Engineer: The target is a phage ABA sandwich domain-containing protein from Brevibacillus: MTEQQIIETLATKVMGWEKRDLQELDYWYHDGKVICRRGNWNPLQNKADAWMIVKKLEQEFDAVCLMKEGEEWRFYVGRYDADEYEATAPTAQEAICNVAIKAVEATE

The starting nanobody is: QVQLQESGGGLVQPGGSLRLSCAASGDVSRIFSMGWYRQSPGKQRELVATITRRGRTRHVYSVKGRFTISRENAKNAWYLQMNSLKPEDTGVYYCHAILLGFDQSWGQGTQVTVSS

Backbone model:
């Protein structure tokens, strides 16, 4: 997947947002409200954007853990006696996004 | 509360073996994943191996084929079998639990020294 494909998957499949164009401007939308300009959200790069994904996953999973391991980061989510996902990456944002992608791909 | 206590560390020669044990007590039903971590002098703590409630294991590349994580459910105990030990494996080894919710627990550590 390209970086843009990852971001769009995370916005739509994890956050539940939809694309909306209003007055020739591009937005993410949810529940009839503007969330942000589509170019202004990048959880692969921005820590605050990635943390929005963590908060969403906390609603879906029974255990959530982010750990620093030497020069890399590990992120883990799990449901009691069911599925679990984890990834390691050079940044916390990448580890979080990689886990979230694994989780939504498993349900498709 | 979950309490973890490691044991089994010591001094061994290169090529030798050790078996580390981690005993869990308290609310052990909250444990989702157990792991072994190590910290060498002057370095940050790093992952060695993990095992989940369903028994799925993962080992980092540097220890694959040499170390094996396992568990004994009847004793609420986890193990790290360390074979073909190298000086680079020297460090303090910690047992770690990912717990229900957003919680975790660490043991106090056990020293492993690999030296001629």
């Amino acid at each position: 997947m390209t970086e843009q494909q990852i971001i769009e998957t995370l916005a739509t499949k994890v956050m539940g947002w939809e694309k909306r164009d209003l007055q020739e401007l591009d937005y993410w939308y949810h529940d009839g409200k503007v969330i942000c300009r589509r170019g202004n959200w990048n959880p692969l790069q921005n820590k605050a954007d990635a943390w929005m994904i963590v908060k969403k996953l906390e609603q879906e999973f029974d255990a959530v853990c982010l750990m620093k391991e030497g020069e890399e980061w590990r992120f883990y989510v799990g449901r009691y006696d069911a599925d679990e996902y984890e990834a390691t990456a050079p940044t916390a944002q990448e580890a979080i996004c990689n886990v979230a992608i694994k989780a939504v791909e498993a349900t498709e | 509360q979950v309490q973890l206590q490691e044991s089994g560390g010591g001094l061994v020669q290169p090529g030798g073996s050790l078996r580390l044990s981690c005993a869990a007590s308290g609310d052990v039903s909250r444990i989702f994943s157990m792991g072994w971590y190590r910290q060498s002098p002057g370095k940050q703590r790093e992952l060695v191996a993990t095992i989940t409630r369903r028994g799925r294991t993962r080992h980092v590349y540097s220890v694959k084929g040499r170390f094996t994580i396992s568990r004994e459910n009847a004793k609420n105990a986890w193990y790290l079998q360390m074979n073909s030990l190298k000086p680079e494996d020297t460090g303090v080894y910690y047992c770690h639990a990912i717990l229900l919710g957003f919680d975790q627990s660490w043991g106090q550590g056990t020293q492993v020294t690999v030296s001629s």

Analyst: Every structure and change in binding here is a computational prediction, not an experimental observation.

Engineer: Numbering sequentially along each chain, what does the nanobody substitution S33R do in CDR1?

Analyst: It is predicted to be strongly advantageous and becomes the current lead. Ser33 rests against the target's Tyr76. Arginine keeps that contact and adds a salt bridge to Glu86, so its length and charge appear to suit this acidic stretch of strand. The binder's Phe102 also gains packing, although its Thr52 loses a hydrogen bond to the target's Glu84.

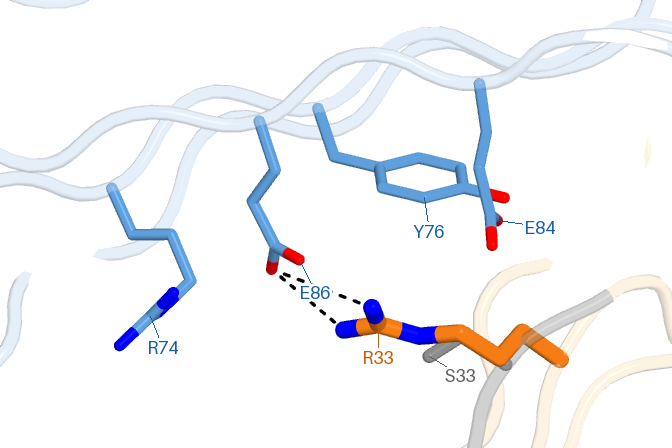
S33R beside target Tyr76, Glu84 and Glu86, with the old side chain gray, the new one orange and target residues blue. Here and below, any dashes link polar atoms that lie close in one sampled model; only those that persist from model to model count as bonds in the text.

Engineer: What about F32D in CDR1 with R58N in CDR2?

Analyst: The pair comes out far behind in the prediction, with no reliable pose. Phe32 lies across the target's Ala63, Tyr76, Gly78, Arg79 and Tyr80, while Arg58 only grazes Glu86. Trading a well-packed ring for a small charged group is the likelier cause, though the two effects aren't separated.

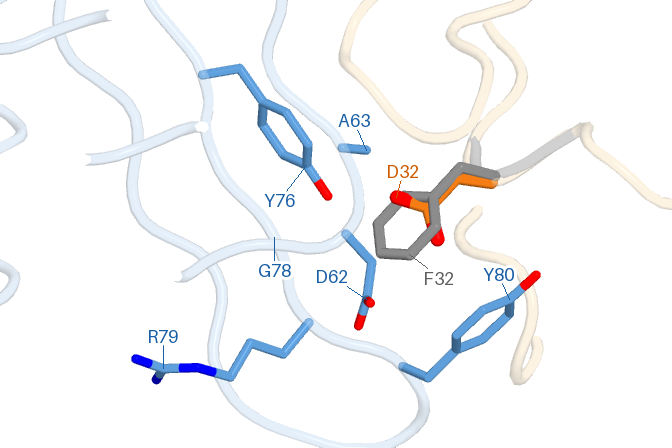
F32D, overlaid on the earlier pose, near target Ala63, Tyr76 and Tyr80.

Engineer: And R54Y in CDR2 with F102Y in CDR3?

Analyst: Together they are predicted to destabilize the complex. Tyr54 touches the target's Tyr80 and Asp81 but forfeits arginine's salt bridge to Asp81. Tyr102 keeps phenylalanine's contacts with the target's Trp51, Val54, Glu58 and Val64 and hydrogen-bonds to Glu58, but loses Cys65 and Leu66. Either substitution could be responsible.

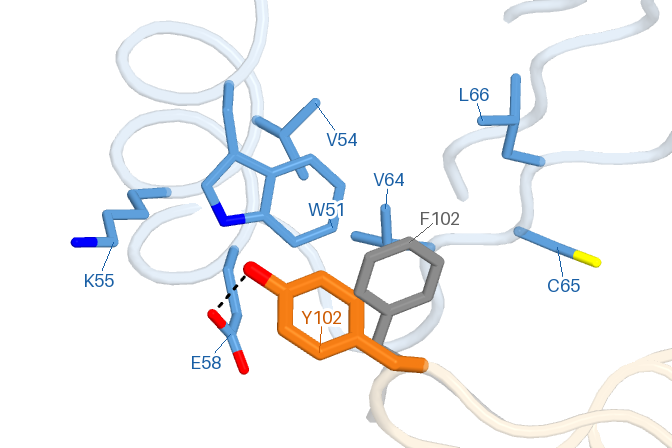
F102Y among target Trp51, Val54, Glu58 and Val64.

Engineer: How does I98Y in CDR3 fare?

Analyst: It is predicted to be severely damaging. Ile98 sits against Cys65 and Tyr76 on the target's strands, and with tyrosine the model finds no convincing placement. The space probably fits a compact hydrophobic side chain better than a long ring.

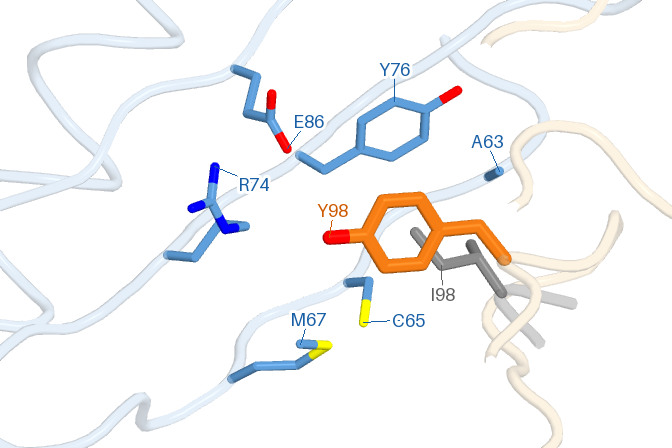
I98Y near target Cys65, Met67 and Tyr76.

Engineer: Suppose we combine F32R with R53K in CDR2?

Analyst: That is predicted to destabilize the complex greatly, and the binding geometry becomes uncertain. Phe32's broad packing and Arg53's contact with the target's Tyr80 are both at stake. Lysine preserves the charge at 53, so I suspect the lost ring, without being able to isolate it.

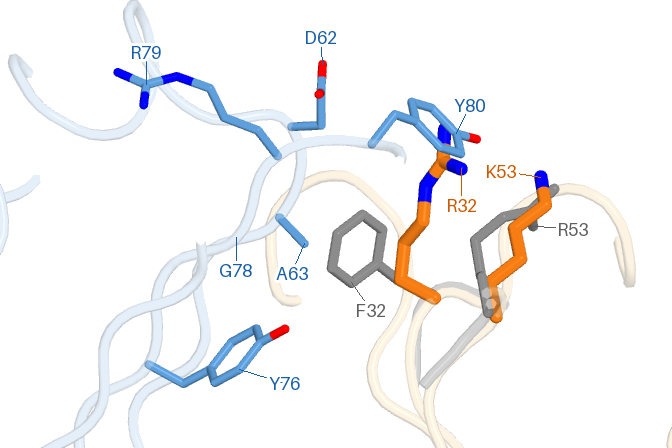
F32R and R53K, overlaid on the earlier pose, with target Ala63, Tyr76 and Tyr80.

Engineer: What happens with G101T in CDR3?

Analyst: It comes out far behind in the prediction. Gly101 forms backbone-to-backbone hydrogen bonds with the target's Asp62 and Val64. Threonine retains only the first, and neighboring Phe102 loses the target's Cys65 and Leu66. A side chain here may stop the loop from lying close along the strand.

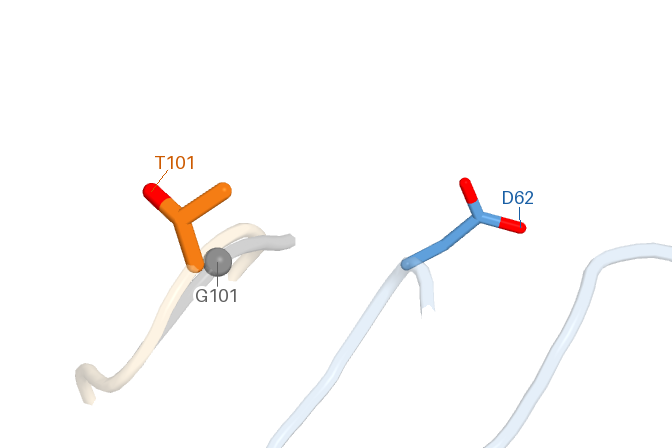
G101T beside target Asp62.

Engineer: What about F102Y on its own?

Analyst: The substitution is predicted to be damaging. Tyrosine still meets the target's Val54, Glu58 and Val64 but loses Trp51, Cys65 and Leu66. The added hydroxyl seems ill suited to this mostly nonpolar patch between helix and strand.

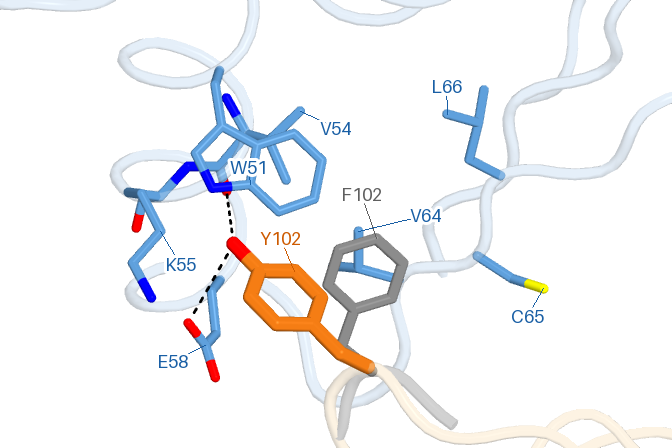
F102Y with target Trp51, Val54, Val64 and Leu66.

Engineer: The next step pairs F32L with L99K in CDR3. What is the result?

Analyst: It comes out behind in the prediction. Leu32 keeps only the target's Ala63 and Tyr80 from the ring's footprint, while position 99 merely brushes Ala63 before and after. Binder Phe102 also loses packing. A new salt bridge from binder Arg53 to target Asp81 apparently doesn't compensate, and neither substitution can be singled out.

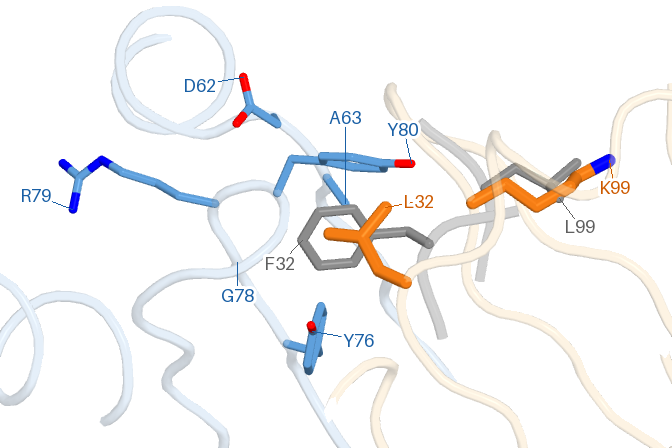
F32L and L99K, shown with target Ala63, Tyr76 and Tyr80.

Engineer: And L100E in CDR3?

Analyst: It is predicted to destabilize the complex. Leu100 leans on the target's Asp62, whereas glutamate contacts Tyr80 instead and hydrogen-bonds to it. Repulsion from Asp62 may outweigh that bond.

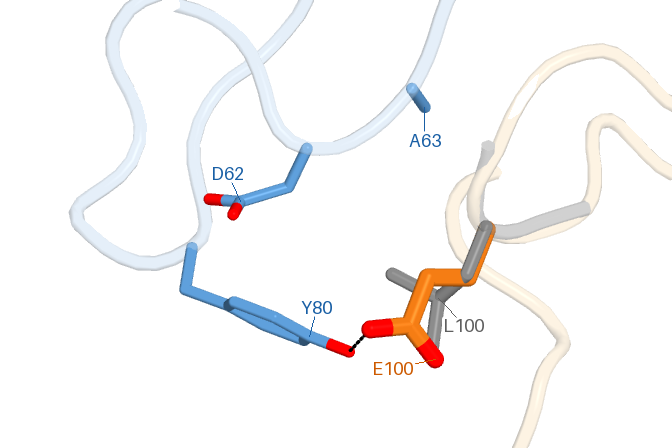
L100E near target Asp62 and Tyr80.

Engineer: How does G101H compare?

Analyst: Histidine is predicted to be damaging. It loses both of glycine's backbone bonds and hardly reaches the target's Asp62. As with threonine, a side chain appears to disturb the pairing, though the contacts don't explain why threonine's penalty is larger.

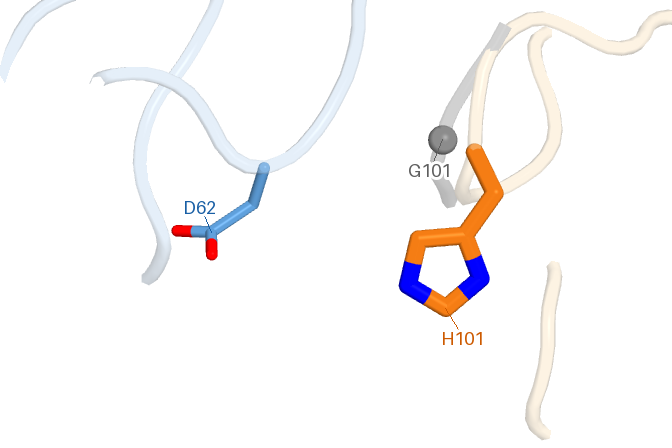
G101H beside target Asp62.

Engineer: What does F32Y do?

Analyst: It is predicted to stabilize the complex and joins Arg33 in the current lead. The ring keeps most of its packing, exchanging the target's Tyr80 for Asp81, and gains hydrogen bonds to the backbone of Arg79 and Asp81. Here a hydroxyl has polar partners within reach, which plausibly explains the gain.

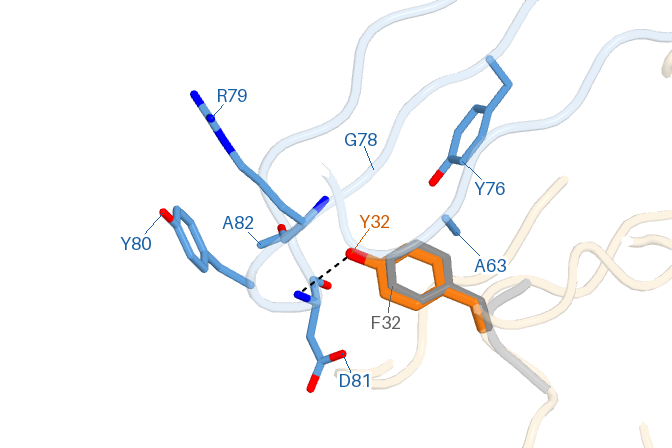
F32Y with target Tyr76, Arg79, Tyr80 and Asp81.

Engineer: What about R33W together with G101S?

Analyst: The combination is predicted to be highly damaging and yields no dependable pose. Tryptophan cannot form Arg33's salt bridge to the target's Glu86, and serine adds a side chain where glycine pairs with the strand. Both could contribute.

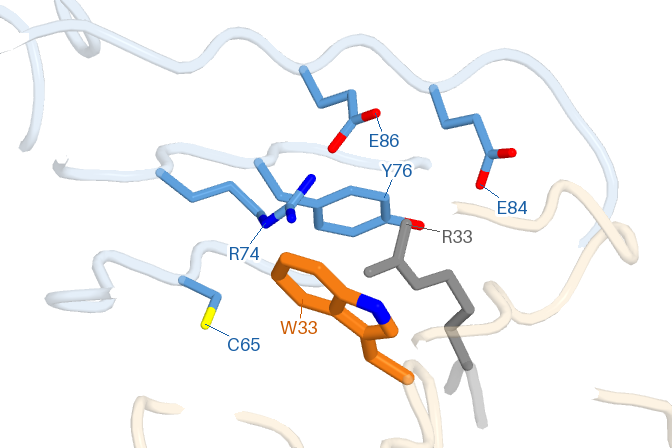
R33W near target Tyr76, Glu84 and Glu86.

Engineer: And R33K?

Analyst: Lysine comes out behind in the prediction. It still touches the target's Tyr76, but its salt bridge goes to Glu84 instead of Glu86, and binder Tyr32 loses its hold on target Asp81. Arginine's reach and shape seem to matter along with its charge.

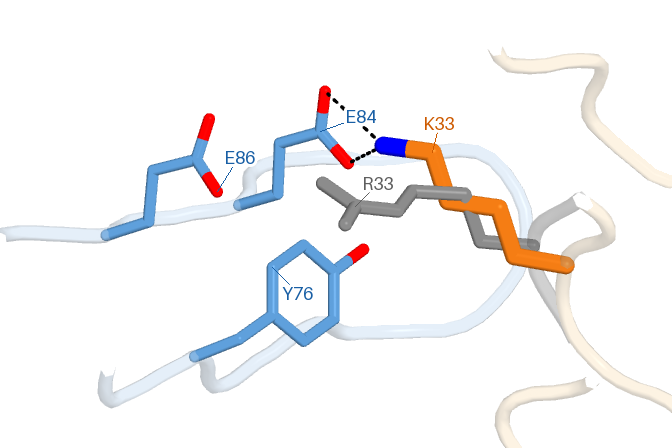
R33K with target Tyr76, Glu84 and Glu86.

Engineer: How about Y32H with F102I?

Analyst: This step is predicted to destabilize the complex. His32 hydrogen-bonds to the target's Tyr76 but gives up tyrosine's backbone bonds and much of its packing. Ile102 keeps the target's Trp51, Glu58 and Val64 while losing Val54, Cys65 and Leu66. Both footprints shrink, so the cost can't be assigned to one.

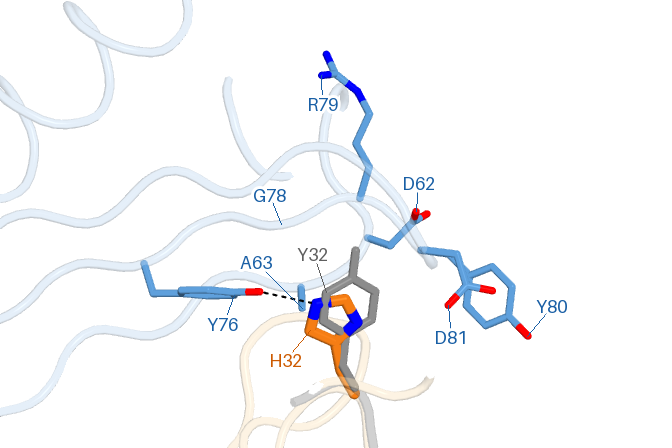
Y32H near target Ala63, Tyr76, Arg79 and Asp81.

Engineer: What does R33L give?

Analyst: It falls far behind in the prediction, without a trustworthy pose. Leucine is shorter than arginine and has no charge to offer the target's Glu86. A nonpolar group is probably a poor neighbor for the glutamates there.

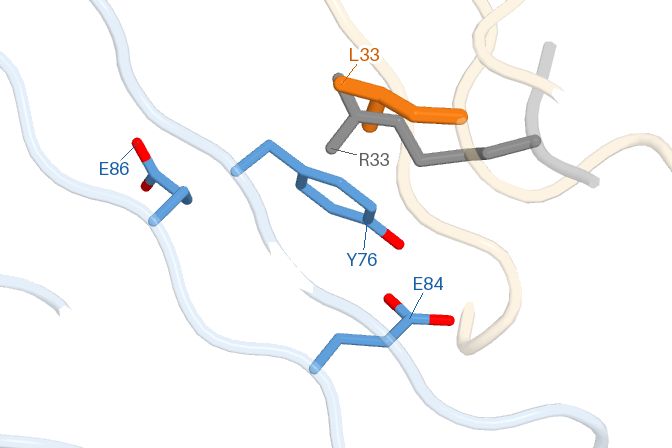
R33L beside target Tyr76, Glu84 and Glu86.

Engineer: And T52N in CDR2 with F102L?

Analyst: The pair is predicted to be advantageous, and both enter the current lead. Thr52 makes only glancing contact, whereas asparagine settles against the target's Glu84 and hydrogen-bonds to it. Leu102 touches fewer residues than phenylalanine but retains the nonpolar Trp51, Val54 and Val64. Binder Tyr32 also gains contact with target Asp62. The new bond may help, but neither substitution appears alone to earn the credit.

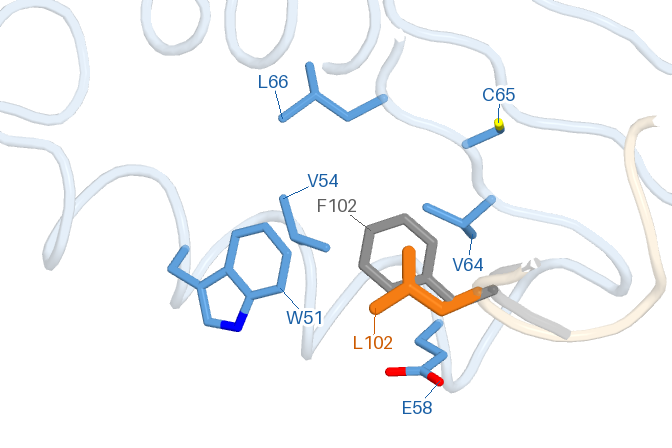
F102L among target Trp51, Val54 and Val64.

Engineer: What about R54I?

Analyst: It is predicted to be tolerated, with essentially no change, so the current lead keeps arginine. Arg54 hydrogen-bonds to the backbone of the target's Tyr80 and touches Asp81 and Ala82. Isoleucine keeps only Ala82, suggesting that the other contacts add little.

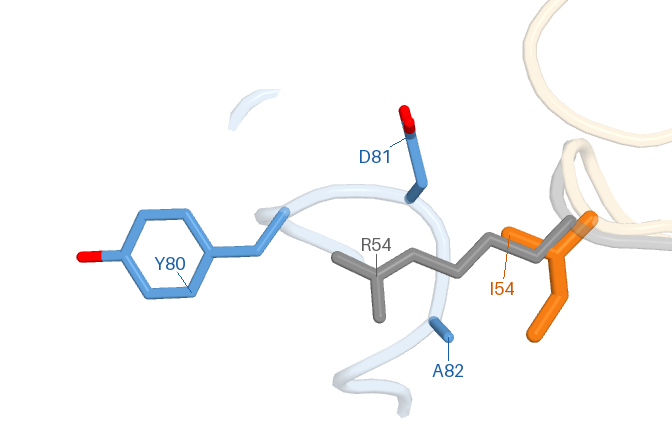
R54I near target Tyr80, Asp81 and Ala82.

Engineer: Which design is best overall?

Analyst: The one carrying F32Y, S33R, T52N and F102L, which comes out far ahead of the start in the prediction and has a confidently modelled interface: QVQLQESGGGLVQPGGSLRLSCAASGDVSRIYRMGWYRQSPGKQRELVATINRRGRTRHVYSVKGRFTISRENAKNAWYLQMNSLKPEDTGVYYCHAILLGLDQSWGQGTQVTVSS

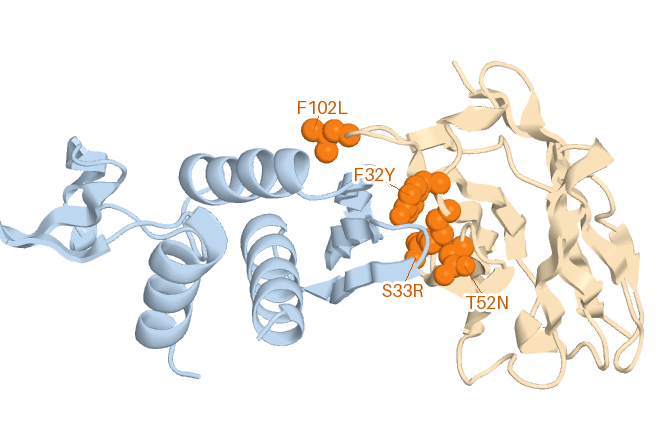
The final complex, with the target pale blue, the nanobody pale orange and side chains that differ from the start as orange spheres.

Engineer: So what does this target want from a binder?

Analyst: In CDR1, the predictions favor tyrosine at 32, covering the target's Ala63, Tyr76 and Gly78 while bonding to the backbone of Arg79 and Asp81. They favor arginine at 33, reaching Glu86. In CDR2, asparagine at 52 supplies a hydrogen bond to Glu84, and Arg53 pairs with Asp81, while position 54 accepts isoleucine as well as arginine.

In CDR3, they favor compact isoleucine at 98, leucine at 100, and glycine at 101 for backbone pairing with the target's Asp62 and Val64. Position 102 suits a nonpolar side chain against Trp51, Val54 and Val64, with leucine supported only in combination with Asn52.

The predictions argue against replacing Arg33, even with lysine, and against a bulky ring at 98, an acid at 100, a side chain at 101 or tyrosine at 102. Smaller or charged residues at 32 also look unfavorable, although that evidence comes only from paired substitutions.